The target is aldoketomutase, with the sequence: MPLIHTCYRIFEIERSVKFYEALGFEEVRRAPIRDEAINVFMNMPGDEGDGGPRLELTYNVGRDEPYDIGTGYGHIAITASDLDATLGRLAEQGIAPEKAPYRVREGGSRLCFVRDPDGYRIEIIEKVGPA

The starting design was an 88-residue minibinder: SEEEEKEAKRLRRAHGLFYAAMVKRGNPEDLDSEVLQFMAKAAPYIRNEKDLKKFFREFKKFLKKKGKKKLVKLLESLVSENFIKAVQ

All structures here were computed, so every effect on binding is a prediction and not a measurement.

## Variant 1: position 11

Changing Leu11 to Met in the binder's first helix raised predicted affinity, and this variant became the current lead. Neither side chain made lasting contact with the target. Methionine is hydrophobic like leucine but unbranched and more flexible, so it may have altered packing within the binder. The contacts themselves did not explain the gain.

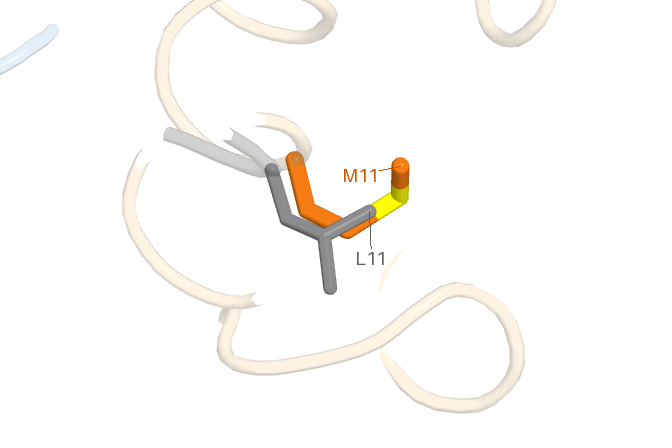
Leu11 to Met, with the old side chain in gray and the new in orange; target residues, blue in close-ups, are too distant to appear. Each close-up shows one of several predicted models, with close polar atoms joined by dashes; the text follows the consensus of the predictions, so the two can differ.

## Variant 2: positions 40 and 79

Ala40 to Val in helix 2, together with Val79 to Asp in a loop, greatly reduced predicted binding. Ala40 had rested against the target loop formed by Gly94, Ile95 and Ala96. Valine kept those partners and added the target's Ala91, but binder Leu36 lost target Ala100, and binder Ala43 lost target Glu92. The extra bulk may have shifted helix 2, although position 79, which stayed off the interface, could also have contributed.

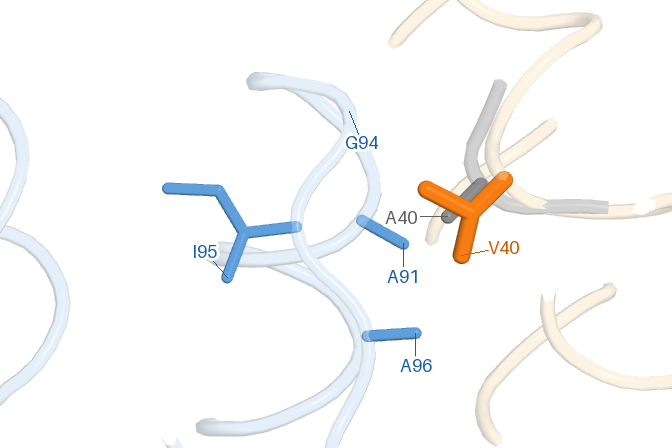
Ala40 to Val beside target Ala91, Gly94, Ile95 and Ala96.

## Variant 3: positions 62 and 80

With Phe62 to Tyr in helix 3 and Ser80 to Gly in helix 5, the design was expected to be a stronger binder. Both substitutions joined Met11 in the current lead. One added a hydroxyl to an aromatic ring and the other gave the backbone more freedom, but neither position engaged the target before or after. Any benefit was presumably indirect and could not be assigned to either alone.

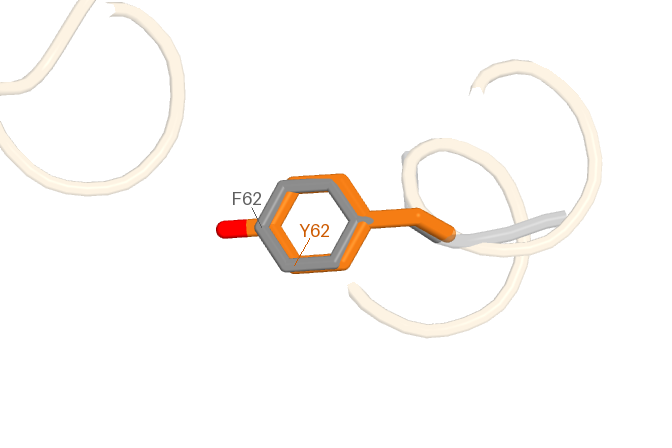
Phe62 to Tyr, with no target residue near enough to draw.

## Variant 4: positions 6, 22 and 28

Lys6 to Glu and Met22 to Phe in helix 1 accompanied Pro28 to Glu in the following loop, and predicted affinity fell. Positions 6 and 22 had no stable target partners in either design. Pro28 had grazed the target's Ala100, whereas glutamate brushed its Pro101 and Tyr102. Proline restricts the backbone, so its removal might have loosened the loop, but such faint contacts left the cause unsettled.

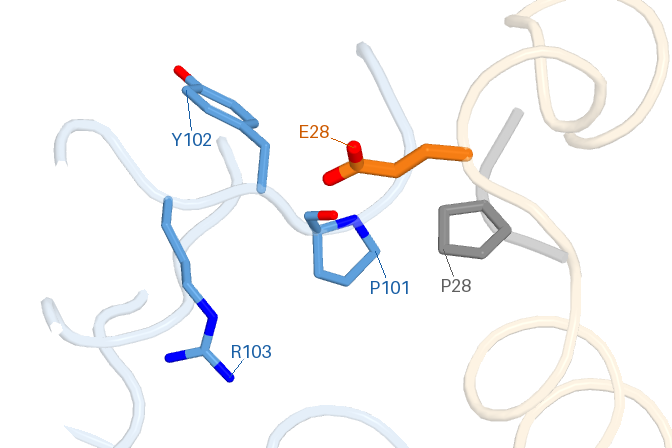
Pro28 to Glu near target Pro101, Tyr102 and Arg103.

## Variant 5: positions 13 and 36

Arg13 to Lys in helix 1 and Leu36 to Lys in helix 2 were together predicted to destabilize the complex severely. In the current lead, Arg13 lightly touched target Glu92, and Leu36 lay against target Lys99 and Ala100. The variant could not be placed reliably, leaving its contacts unknown. Position 13 kept its charge, so the likelier problem was exchanging a hydrophobic side chain for a positive one beside the target's lysine.

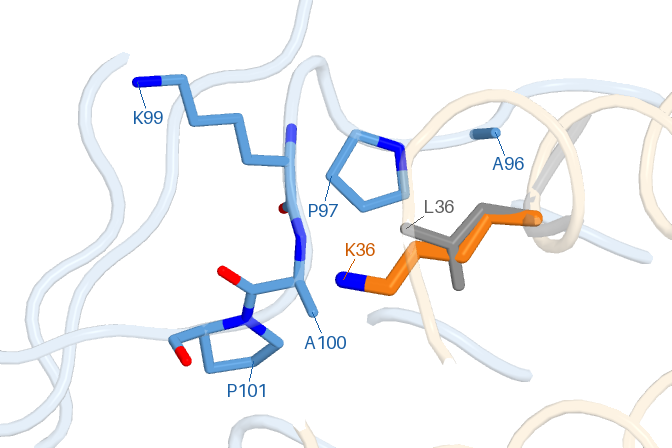
Leu36 to Lys, overlaid on the lead's pose, with target Ala96, Pro97, Lys99, Ala100 and Pro101.

## Variant 6: positions 12, 20 and 36

Combining Arg12 to Glu and Ala20 to Ser in helix 1 with Leu36 to Phe lowered predicted affinity sharply. No dependable bound arrangement emerged. Arg12 had just reached target Glu92, where a glutamate could be repelled. Ala20 had skimmed target Asp84, Ala85 and Gly88, and serine made that spot more polar. A rigid ring might also have fitted target Lys99 and Ala100 less well than leucine. Any of the three could have mattered.

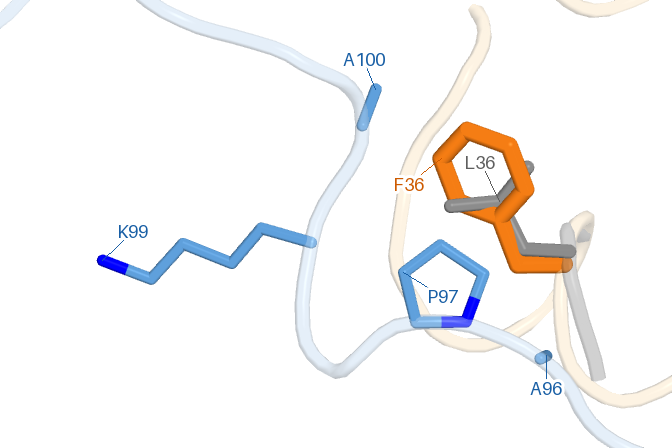
Leu36 to Phe, overlaid on the lead's pose, with target Ala96, Pro97, Lys99 and Ala100.

## Variant 7: positions 12 and 20

The variant carrying Arg12 to Asn and Ala20 to Asn was expected to be a much weaker binder. Its position on the target was uncertain. The first substitution removed a positive charge near target Glu92. The second put a polar amide where only a methyl group had faced the target helix around Asp84 and Gly88, possibly crowding the two helices.

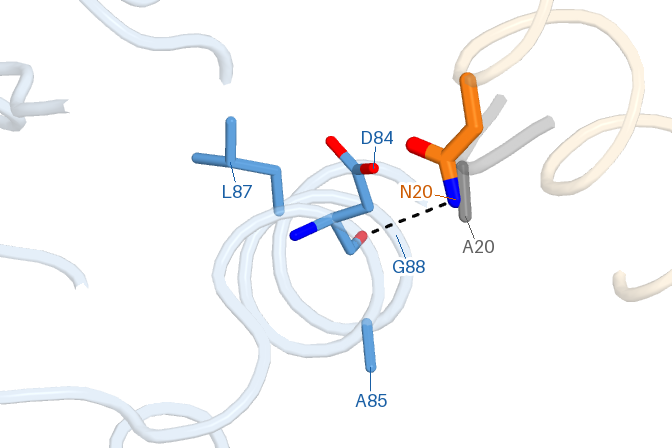
Ala20 to Asn with target Asp84, Ala85, Leu87 and Gly88.

## Variant 8: positions 37 and 40

Helix 2 received Gln37 to Asn and Ala40 to Glu, and predicted binding was strongly reduced. The model gave no trustworthy placement. Asparagine shortened a side chain that had only just reached target Ala96. Glutamate brought both bulk and charge to alanine's seat on target Gly94, Ile95 and Ala96. That stretch offers no positive side chain in return, making position 40 a plausible but unproven cause.

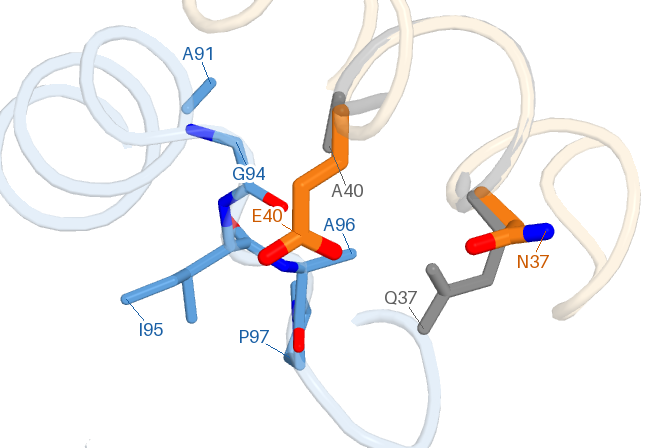
Ala40 to Glu and Gln37 to Asn, overlaid on the lead's pose, with target Ala91 and Gly94 through Pro97.

## Variant 9: positions 13 and 20

After Arg13 to Asn and Ala20 to Val, predicted affinity decreased steeply. The binder no longer had a well-defined place on the target. Asparagine lacks the length and charge with which Arg13 had approached target Glu92. Valine branches close to the backbone and favors helices less than alanine does, so even this nonpolar replacement may have sat poorly opposite target Asp84, Ala85 and Gly88.

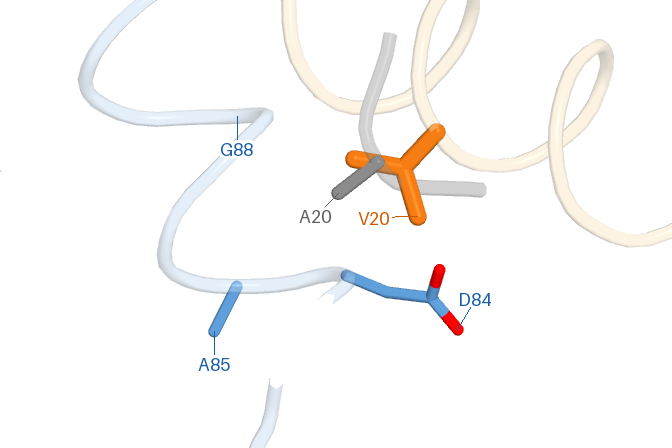
Ala20 to Val facing target Asp84, Ala85 and Gly88.

## Variant 10: positions 52, 76 and 84

Leu52 to Met, Glu76 to Lys and Ile84 to Leu, in binder helices 3, 4 and 5 respectively, were predicted to destabilize the complex greatly. None of these positions held a target contact before or after, so the contacts offered no explanation. Two reshaped hydrophobic side chains and a charge reversal could have disturbed the fold that supports the binding face.

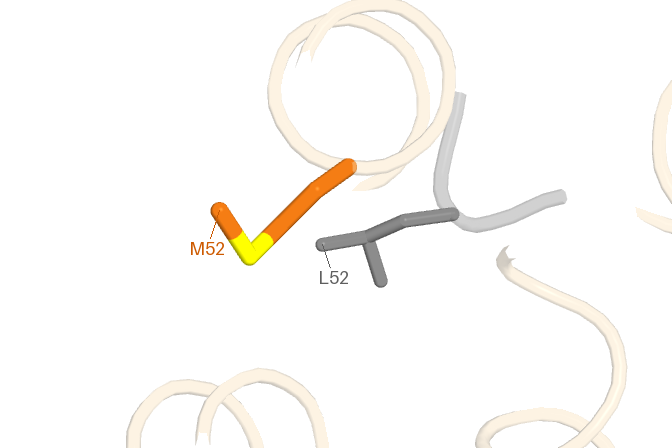
Leu52 to Met, with the earlier binder laid onto the variant's pose and no target residue nearby.

## Variant 11: position 37

A single substitution, Gln37 to Phe, caused a large fall in predicted affinity. Both side chains made only glancing contact with target Ala96, so no lost contact accounted for the result. Perhaps the ring gave up glutamine's favorable interactions with water without finding enough nonpolar surface to cover. Because nothing else was changed, this variant showed that a lightly engaged position could matter a great deal.

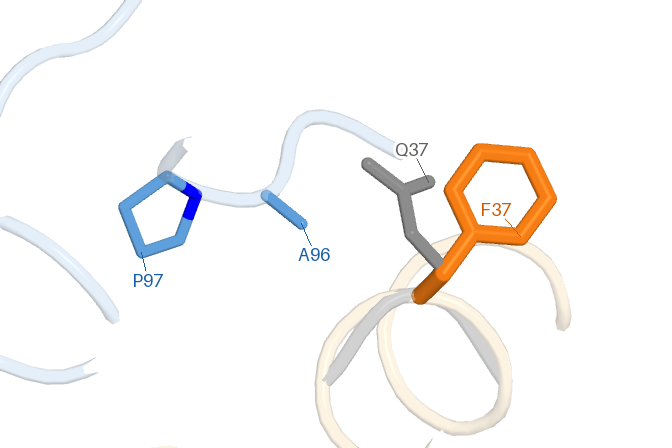
Gln37 to Phe next to target Ala96 and Pro97.

## Variant 12: position 15

His15 to Leu in helix 1 left predicted binding essentially unchanged, and the current lead kept its histidine. His15 had brushed target Ala91, while leucine made no consistent contact. Meanwhile, binder Ala40 gained a contact with that same target alanine. These small changes may have offset each other, or neither may have counted for much.

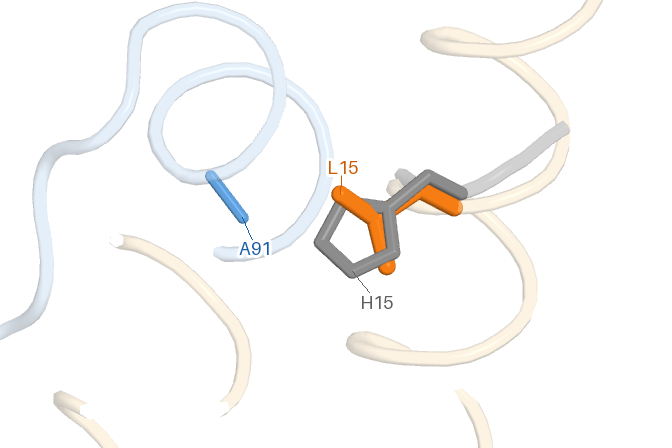
His15 to Leu near target Ala91.

## Variant 13: positions 36 and 41

Leu36 to Ile and Lys41 to Thr, both in helix 2, gave a design expected to be a far weaker binder. Isoleucine kept target Ala100 but traded Lys99 for Pro97. Threonine grazed target Gly94, whereas Lys41 had lacked a regular partner, and binder Ala40 lost its contacts with target Gly94 and Ile95. Both new side chains branch near the backbone, and together they may have changed how the helix lay along the target loop.

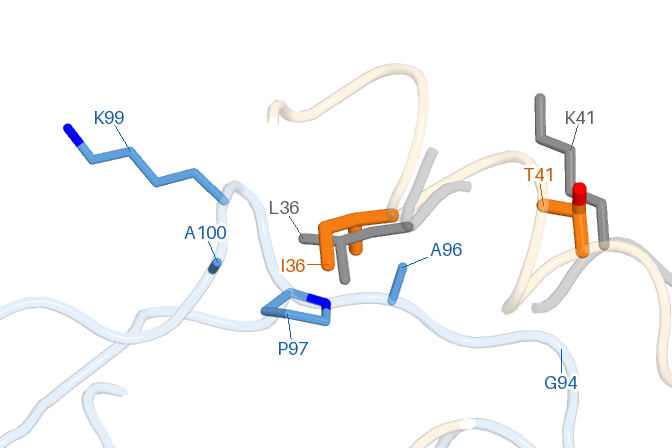
Leu36 to Ile and Lys41 to Thr with target Gly94, Ala96, Pro97, Lys99 and Ala100.

## Variant 14: positions 20 and 40

When Ala20 to Leu was paired with Ala40 to Glu, predicted affinity fell far below that of the current lead. No reliable bound structure was obtained. One alanine had faced the target helix near Asp84, and the other the target loop from Gly94 to Ala96. Enlarging both probably hindered close approach, though their separate effects could not be distinguished.

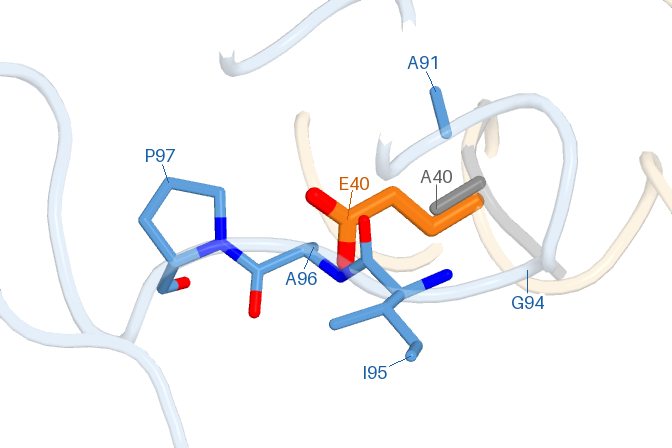
Ala40 to Glu, overlaid on the lead's pose, with target Ala91 and Gly94 through Pro97.

## Variant 15: positions 13, 16 and 19

Three substitutions along helix 1, Arg13 to Met, Gly16 to Asp and Tyr19 to Leu, greatly reduced predicted binding. The variant's placement was too uncertain to assign contacts. Tyr19 had covered target Leu87, Gly88 and Ala91, a patch that leucine might span less well. Gly16 had sat close to target Gly88 and Glu92, so aspartate could have added crowding and repulsion just as the positive charge of Arg13 was removed.

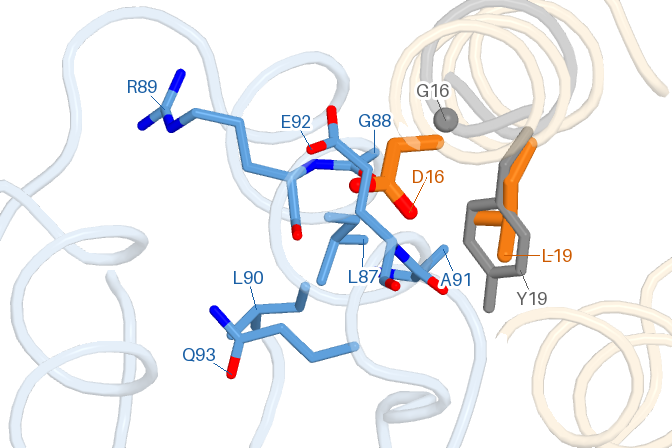
Tyr19 to Leu and Gly16 to Asp, overlaid on the lead's pose, with target Leu87 through Gln93.

## Variant 16: positions 26, 52 and 79

Gly26 to Ala and Val79 to Ser, both in loops, came with Leu52 to Phe in helix 3, and predicted affinity increased. All three passed into the current lead. None of these positions had a persistent target contact in either design. Elsewhere, however, light contacts became firmer: binder Arg13, Ala20 and Gln37 now lay against target Glu92, Asp84 and Ala96, respectively. A stiffer loop or fuller core might have helped, but no substitution could be singled out.

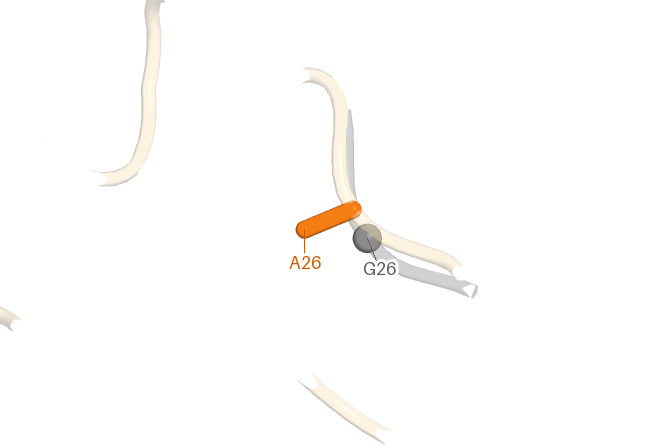
Gly26 to Ala, with no target residue close enough to show.

## Variant 17: positions 20 and 37

Introducing Ala20 to Leu and Gln37 to Ile was predicted to destabilize the complex severely. In the current lead, these positions rested on target Asp84 and Ala96, but the variant found no convincing placement. Leucine may have been too large for the space at position 20, while isoleucine replaced a flexible polar side chain with a branched nonpolar one.

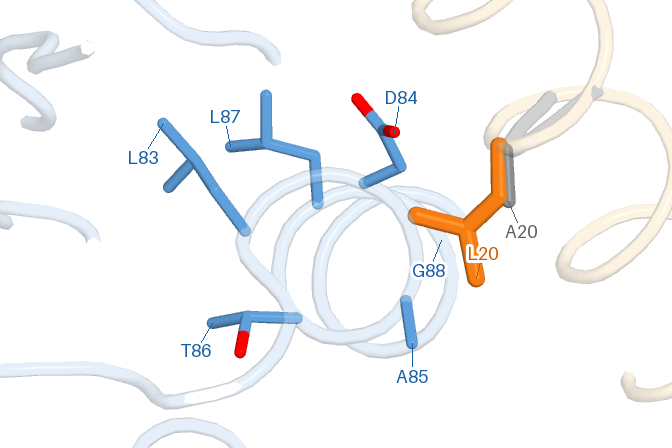
Ala20 to Leu, overlaid on the lead's pose, with target Leu83 through Gly88.

## Variant 18: positions 12, 20 and 24

With Arg12 to His, Ala20 to Met and Lys24 to His in helix 1, predicted affinity dropped sharply. The bound arrangement could not be defined. Ala20 and Lys24 had both met target Asp84, and Arg12 had grazed target Glu92. Histidine is mostly uncharged at neutral pH, so attraction to both acidic residues may have faded. Methionine, despite its flexibility, may also have needed too much room.

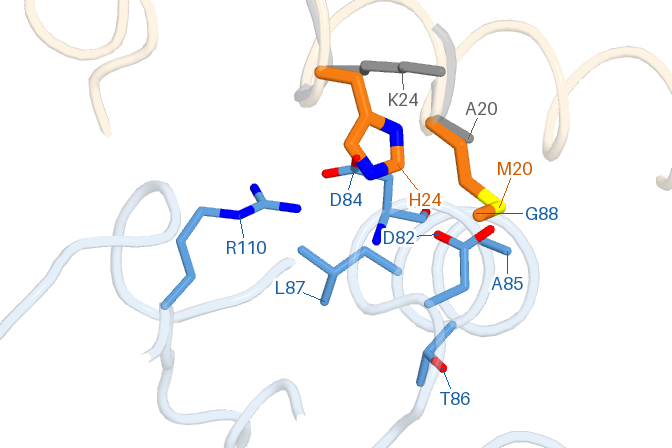
Ala20 to Met and Lys24 to His, overlaid on the lead's pose, with target Asp82, Asp84 through Gly88, and Arg110.

## What the predictions favored

The best design overall was variant 16: SEEEEKEAKRMRRAHGLFYAAMVKRANPEDLDSEVLQFMAKAAPYIRNEKDFKKFFREFKKYLKKKGKKKLVKLLESLSGENFIKAVQ

It carried Leu11 to Met, Gly26 to Ala, Leu52 to Phe, Phe62 to Tyr, Val79 to Ser and Ser80 to Gly. Its interface was modelled with confidence, and it was expected to be a much stronger binder than the starting design, although none of these substitutions made a lasting target contact.

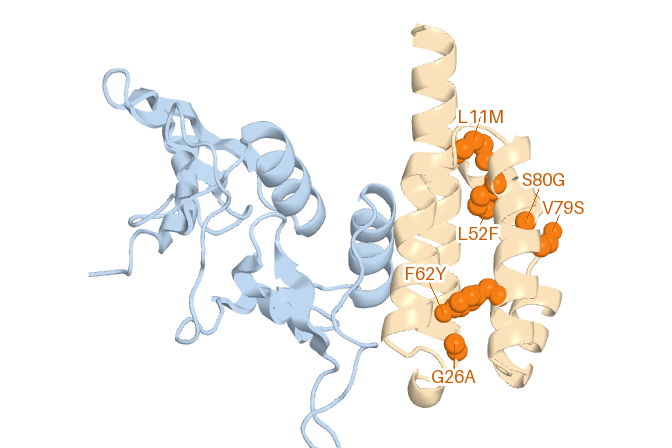
The whole final complex, with the target in pale blue, the binder in pale orange and side chains that differ from the start as orange spheres.

On binder helix 1, the predictions favored a broad aromatic side chain, Tyr19, over target Leu87, Gly88 and Ala91, and a nonpolar Val23 against target Pro101. Long positive side chains met the acidic residues, with Arg13 at target Glu92 and Lys24 at target Asp84. Small residues, Gly16 and Ala20, appeared to let the helices approach closely.

On helix 2, they favored hydrophobic Leu36 against target Lys99 and Ala100, and polar Gln37 beside target Ala96. Small alanines completed the face, with Ala40 on target Gly94 through Ala96 and Ala43 by target Glu92. Most preferences on both helices were inferred from combined substitutions, and Val23 and Ala43 were never varied.

The predictions argued against enlarging binder positions 16, 20 or 40, replacing Leu36 or Tyr19, placing phenylalanine at position 37, or removing positive charge near the target's acidic residues. They favored preserving this close-fitting face while adjusting the scaffold around it, with care, since changes there could also greatly reduce predicted affinity.